Student: The target is a Streptomyces type II toxin of the RelE/ParE family: MTATAPGYTHVFSVEARAEYQGLSPQDRALVDMAVGLLEKDPYPDKGTAPEGPDARRAFINGDLSLRYGVHRHHLVIAEINGRADRDFLFGSDR

The starting binder is a nanobody: QVQLVESGGGLVQAGGSLRLSCAASGATFRIGIMTWFRQAPGKEREFVAAVYVERGETTYLPSVKGRFTISRDNAKNTVYLQMSSLKPEDTAVYYCGGLGWSRTDSYELELYWGQGTQVTVSS

Backbone model:
């Protein structure tokens, strides 16, 4: 993990850290790249971070996803869901 | 959308050098990271290097650090992988990748892959 320029500093929740450690090396690299983009600009289409506590999701190829939110100067990674978890994420009311 | 085309692969002797190129076309303004992965026969695709478009920050797989250099030509939407001190274990298909935000959904990242270019390092 490399110190970054201005933007946000990420932190993993306990759950997200455990999920991250269980990923394949390829998927960890994809997550690292996605977190790097989010640290610099978590909401590129809006120009500003959303207000309030609601988390957002970022999907990579529709299979790997991050649930995250911005709190002050931190990018909080709340969940990391792999390809095996996709049906759980979308299937609860579907 | 975004198309990525790799070139520069080939056969080279151990200790040699090779420069890979990846030309991006289409809606490239959405790409925030350009990357190289590689895949050897019977192995999973492995991260090699990445460059962040906006500030030029780079990252490398530890086993290639000091031997490989990723760089970007801002004017041409082209990323390069300069490979030196090549070893037989570097033999793989090298894939260029681009990661960026979806134009229509700020919550989706799109990952684009090229078709790959073969690098073979002989002893």
């Amino acid at each position: 993990m490399t110190a970054t320029a201005p933007g946000y500093t990420h932190v993993f929740s306990v759950e997200a850290r455990a999920e991250y450690q269980g990923l394949s090396p390829q998927d960890r690299a994809l997550v690292d790249m996605a977190v790097g983009l989010l640290e610099k600009d978590p909401y590129p289409d809006k120009g500003t971070a959303p207000e309030g506590p609601d988390a957002r999701r970022a999907f990579i190829n529709g299979d790997l996803s991050l649930r995250y939110g911005v709190h002050r100067h931190h990018l909080v990674i709340a969940e990391i869901n792999g390809r095996a978890d996709r049906d759980f994420l979308f299937g609860s009311d579907r | 959308q975004v198309q990525l085309v790799e070139s520069g692969g080939g056969l080279v002797q151990a200790g040699g050098s090779l420069r890979l190129s990846c030309a991006a076309s289409g809606a490239t303004f959405r790409i925030g990271i350009m990357t190289w992965f590689r895949q050897a026969p019977g192995k999973e695709r492995e991260f090699v290097a990445a460059v962040y478009v906006e500030r030029g920050e780079t990252t490398y797989l530890p086993s290639v650090k000091g031997r490989f250099t990723i760089s970007r030509d801002n004017a041409k939407n082209t990323v390069y992988l300069q490979m030196s001190s090549l070893k037989p274990e570097d033999t793989a298909v090298y894939y260029c990748g681009g990661l960026g935000w979806s134009r229509t959904d700020s919550y989706e990242l799109e990952l684009y892959w090229g078709q790959g270019t073969q690098v073979t390092v002989s002893s």

Where do they meet?

Tutor: The nanobody covers a target helix bearing L30, M33, A34, L37 and K40, while its CDR3 runs alongside the target strand at F59 to N61. Numbering is sequential along each chain, not by an antibody scheme. All structures and binding effects here are computed and would need confirming by experiment.

Student: Would you expect the binder mutation L111M, in CDR3, to destabilise the complex?

Tutor: No, the complex is likely stabilised. Leucine lies against target L30 and N61. Methionine keeps L30, reaches M33 and makes a backbone hydrogen bond with N61, so a flexible hydrophobic chain seems to fit well. This design becomes the incumbent, the best so far and the basis for further mutations.

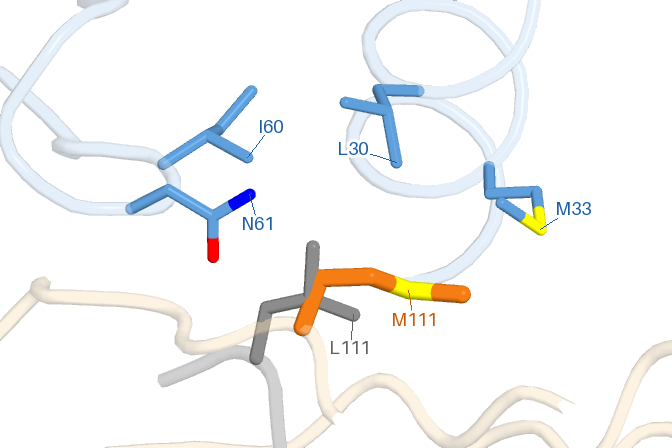
L111M near target L30, M33 and N61, with the old side chain gray, the new one orange and target residues blue. In every panel, a dashed line is a polar contact in that particular model; the text counts only contacts that most of the models share.

Student: How does L109Y, also in CDR3, affect binding strength?

Tutor: Predicted binding falls sharply. Leucine nestles against target A34 and I60, its backbone pairing with F59 and N61. The variant has no reliable pose; perhaps the neighbouring residues leave too little room for tyrosine.

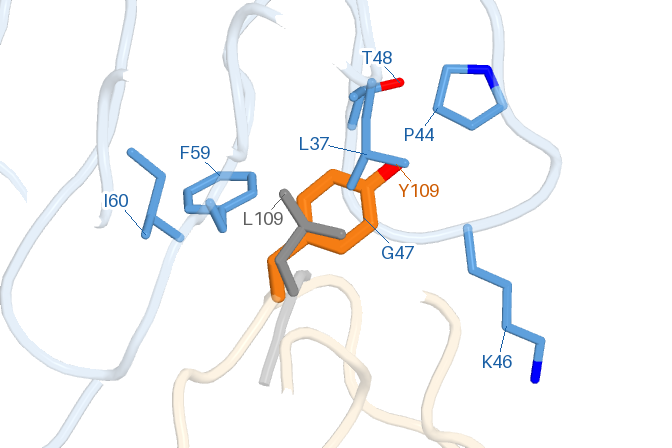
L109Y near target L37, F59 and I60.

Student: Do T35S, Y52F and Y107K together leave binding intact?

Tutor: No, they likely impair it severely. In the incumbent, T35 in CDR1 touches target M33, Y52 in CDR2 covers target G36, L37 and K40, and Y107 in CDR3 pairs with the backbone of target F59. No dependable pose emerges, and the blame cannot be divided.

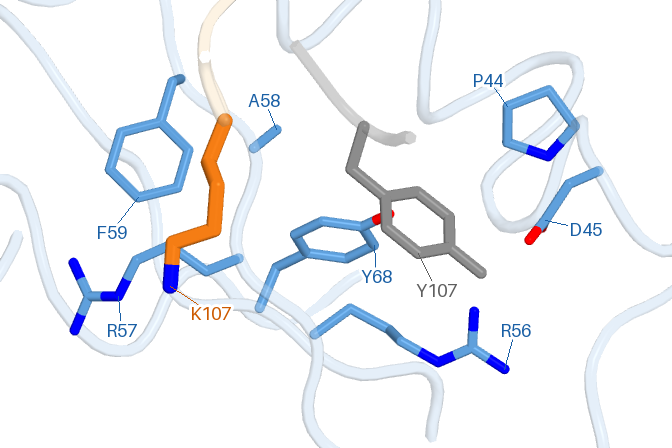
Y107K laid onto the earlier design's pose, near target R56 and F59.

Student: Is the variant with S106D and E108R in CDR3 predicted to be the better binder?

Tutor: Yes, predicted better, and it becomes the incumbent. R108 keeps the glutamate's contact with target F59 and also reaches N61, hydrogen bonding to its backbone. Position 106 goes from grazing target D45 to grazing K46, a more suitable neighbour for an acid. Either mutation could be responsible.

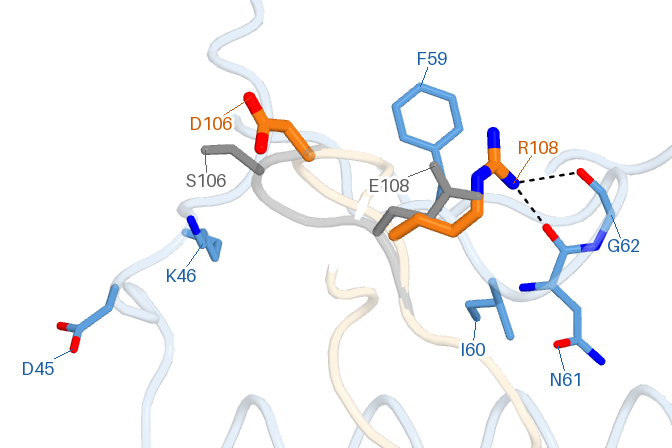
E108R and S106D near target D45, K46, F59 and N61.

Student: Which way does Y107S shift affinity?

Tutor: Downward; affinity likely drops. Tyrosine lies across target G47, T48, A49 and F59, whereas serine meets only R56 and loses the backbone pairing with F59. In this setting the ring seems to steady CDR3.

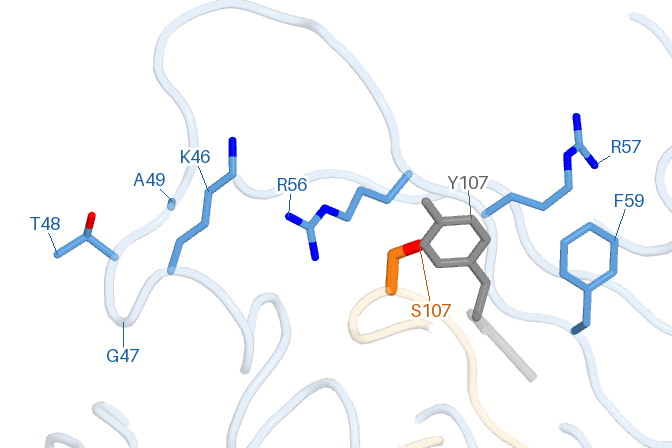
Y107S near target G47, A49, R56 and F59.

Student: Would L109Y destabilise the complex now that D106 and R108 are present?

Tutor: Yes, it is likely much destabilised. Leucine now rests against target A34 and L37, and tyrosine again yields no convincing pose. The nearby mutations apparently make no room for it.

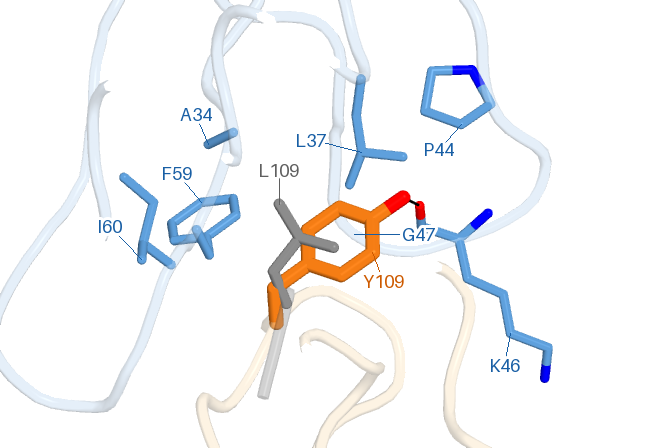
L109Y near target A34, L37 and F59.

Student: What is the impact of I33V and T35G in CDR1, together with Y52D?

Tutor: Predicted binding strength decreases greatly. V33 still touches target M33 and L37, but G35 loses M33. D52 forms a salt bridge with target K40 while giving up G36 and L37. The new charge pair probably cannot repay the lost coverage of the helix.

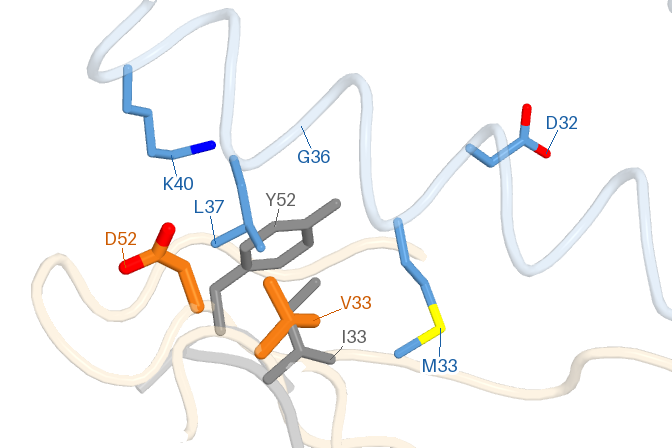
Y52D and I33V near target M33, G36, L37 and K40.

Student: Does R55D, in CDR2, leave binding intact?

Tutor: Yes, and it is predicted to improve it. Arginine only brushes target P6, while aspartate forms a salt bridge with K40. Removing a positive charge near that lysine and adding a negative one may both help. This is the new incumbent.

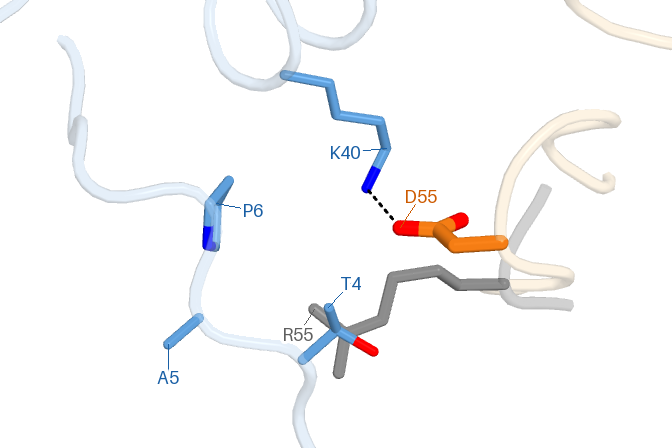
R55D near target P6 and K40.

Student: Is L109Y with M111I predicted to bind better?

Tutor: No, predicted far worse. Both positions make backbone bonds to the target strand in the incumbent, and the variant finds no trustworthy pose. L109Y has already done this alone, so we learn little about isoleucine.

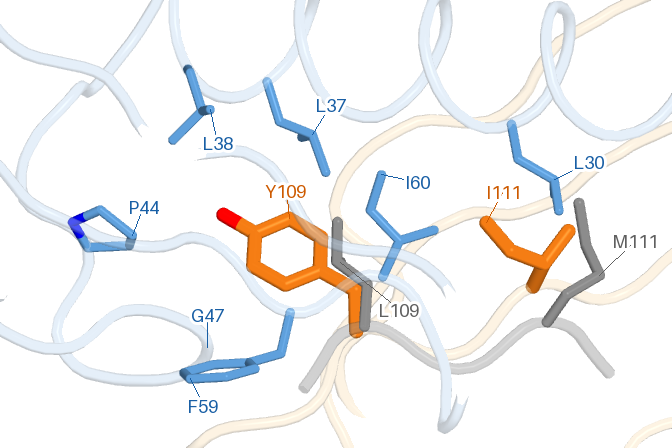
L109Y and M111I near target L30, L37, F59 and I60.

Student: In which direction do G56Y, W101M and M111Q move affinity?

Tutor: Downward, likely by a lot. Binder W101, in CDR3, spans target L38, P44, G47 and T48; methionine keeps only P44. Q111 retains target L30 but loses the bond to N61, and position 56 makes no lasting contact either way. The binder shifts and loses helix contacts, with no single mutation clearly at fault.

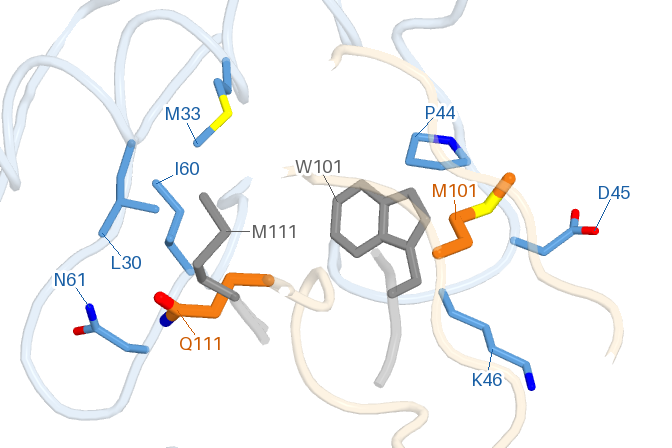
W101M and M111Q near target L30, P44 and N61.

Student: Would you expect Y107S to destabilise the incumbent that carries D55?

Tutor: Yes, it is likely destabilised. Serine keeps the backbone pairing with target F59 this time, but gives up the tyrosine's contacts from K46 to A49. Binder R108 also lets go of target N61, again suggesting that the ring supports its neighbours here.

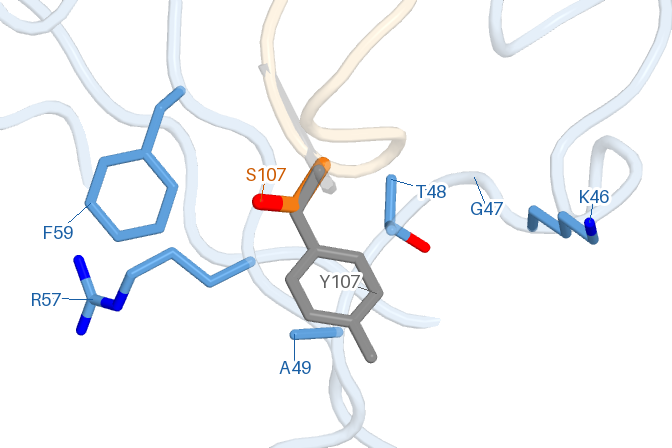
Y107S near target K46, G47, A49 and F59.

Student: What do G32V, in CDR1, and D55Q do to binding strength?

Tutor: Predicted strength is essentially unaffected, so the incumbent stays. Valine settles against target L37, which glycine hardly reaches. Glutamine still touches target K40, without the salt bridge. A gain may offset a loss, or neither may matter much.

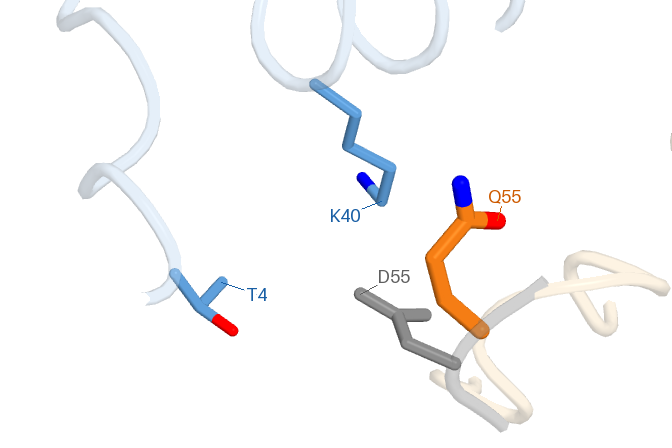
D55Q near target T4 and K40.

Student: Does W101I leave binding intact?

Tutor: No, it likely impairs it badly. Isoleucine touches target L37 instead of the tryptophan's broad patch from L38 to T48. Binder Y107 also loses target G47 and F59, so the smaller side chain appears to unsettle this version of CDR3.

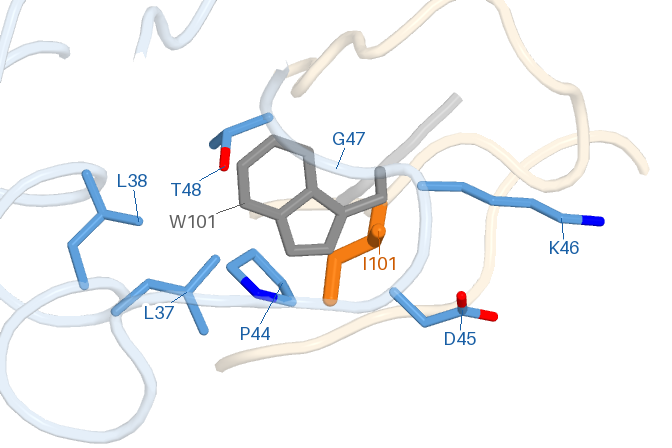
W101I near target L37, L38, P44 and T48.

Student: Is W101I combined with L109Y predicted to be the better binder?

Tutor: No, predicted comparable, so the incumbent stays, although each mutation alone is modelled as very damaging. I101 now meets target K46. Y109 touches target L37, G47 and I60 while keeping the strand pairing, and binder D106 gains a salt bridge with target K46. Tyrosine plausibly takes up space that tryptophan vacates.

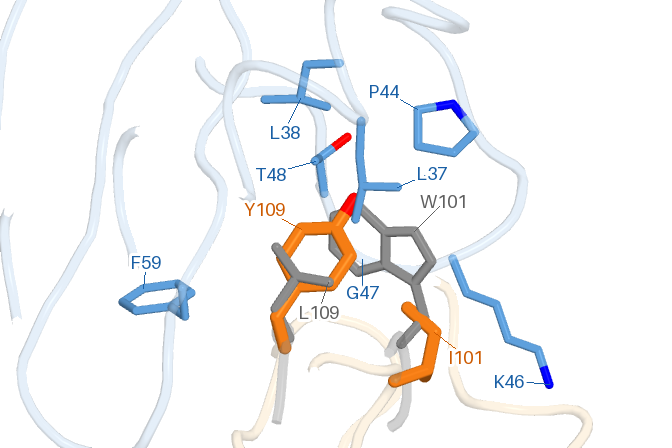
L109Y and W101I near target L37, K46, G47 and F59.

Student: Which way does Y52L shift affinity?

Tutor: Downward; affinity likely falls. Leucine keeps target K40 but loses G36 and L37. Hydrophobicity alone seems insufficient without the tyrosine's reach across the helix.

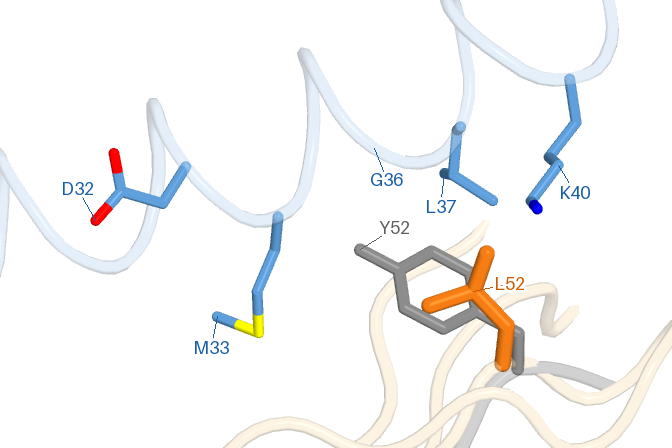
Y52L near target G36, L37 and K40.

Student: Would Y52L together with D55K destabilise the complex?

Tutor: Yes, likely severely, and no credible pose remains. That is a larger predicted loss than with Y52L alone, probably because lysine replaces a salt bridge to target K40 with repulsion.

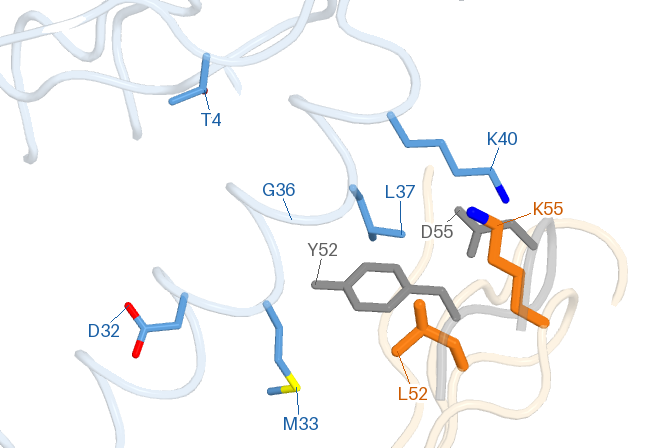
Y52L and D55K near target G36, L37 and K40.

Student: What is the impact of G32L with E57I and T58A in CDR2?

Tutor: Predicted binding is about the same, and the incumbent stays. L32 gains contact with target L37, I57 forfeits the glutamate's salt bridge to K40, and position 58 stays clear of the target. That bridge seems dispensable in this combination, with binder D55 still present.

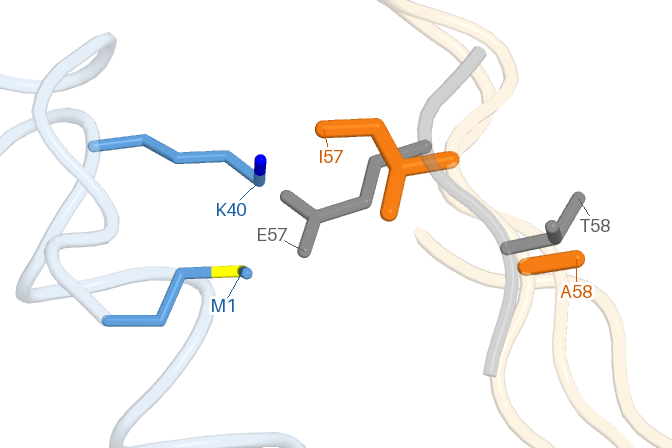
E57I and T58A near target M1 and K40.

Student: Do G32R, W101I and Y107S together leave binding intact?

Tutor: Yes, and they are predicted to improve it, giving a new incumbent. R32 lies against target L37, I101 meets K46, and S107 only skims the surface that tyrosine covered. Binder D106 gains a salt bridge with target K46 and a backbone bond with G47. W101I and Y107S each score as harmful alone in the predictions, so removing both rings may let CDR3 settle differently, though the share due to R32 is unknown.

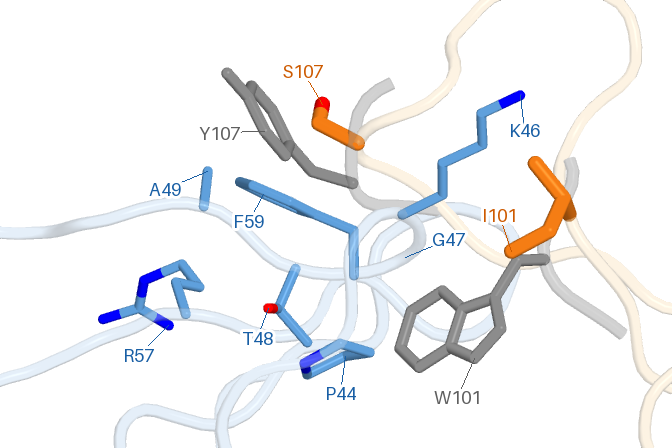
Y107S and W101I near target K46, G47, T48 and F59.

Student: Is the variant with Y52N and S107L predicted to bind better?

Tutor: No, predicted far worse. Asparagine loses the tyrosine's hydrogen bond to the target M33 backbone and scarcely reaches L37 or K40. L107 gains target L38, P44 and A58, but binder I101 and D106 lose their hold on target K46. Either disruption could account for it.

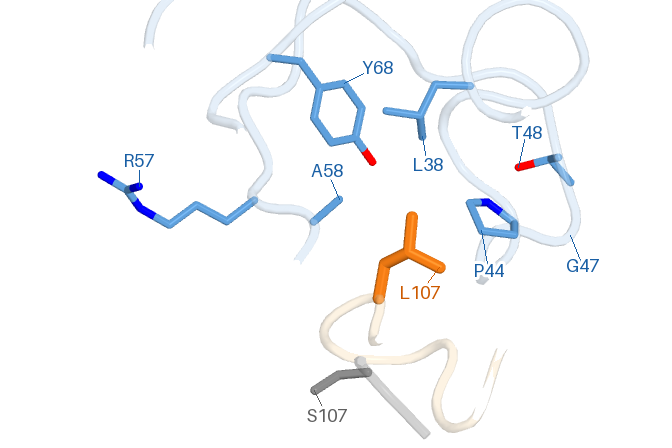
S107L near target L38, P44 and A58.

Student: Which design comes out best overall?

Tutor: The one carrying G32R, R55D, W101I, S106D, Y107S, E108R and L111M. It is predicted to bind far better than the start, with a confidently modelled interface.

Its sequence is: QVQLVESGGGLVQAGGSLRLSCAASGATFRIRIMTWFRQAPGKEREFVAAVYVEDGETTYLPSVKGRFTISRDNAKNTVYLQMSSLKPEDTAVYYCGGLGISRTDDSRLEMYWGQGTQVTVSS

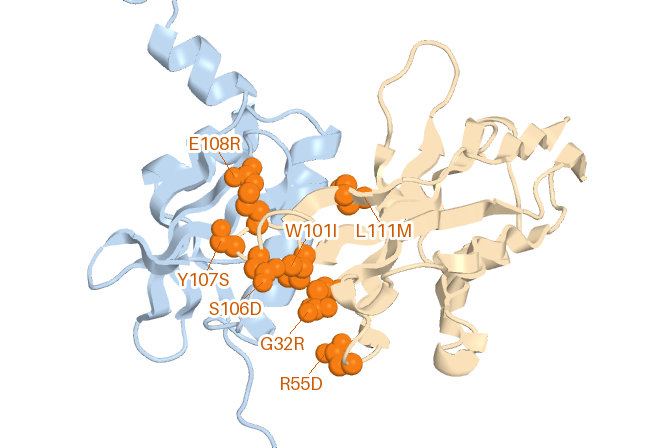
The final complex, with the target pale blue, the binder pale orange and side chains that differ from the start as orange spheres.

Student: So what does this target want from a binder?

Tutor: The predictions favor covering the target helix around M33 and L37 with binder I33, T35, F37, L99 and Y52. Every design that replaces Y52 fares worse, though only leucine is tried alone. Near target K40, they favor acids at binder 55 and 57, although a neutral residue at either is tolerated in the combinations tried. Avoid a positive charge at 55.

Along the target strand, they favor CDR3 backbone pairing, with leucine at 109 and flexible, hydrophobic methionine at 111 against target L30. They also favor binder D106 and R108, introduced together, which face target K46 and F59 respectively.

Binder positions 101, 107 and 109 are best chosen as a set. Avoid tyrosine at 109 while W101 remains, and avoid shrinking 101 or 107 alone. The best predicted arrangement has smaller side chains at both, alongside R32, with D106 reaching target K46.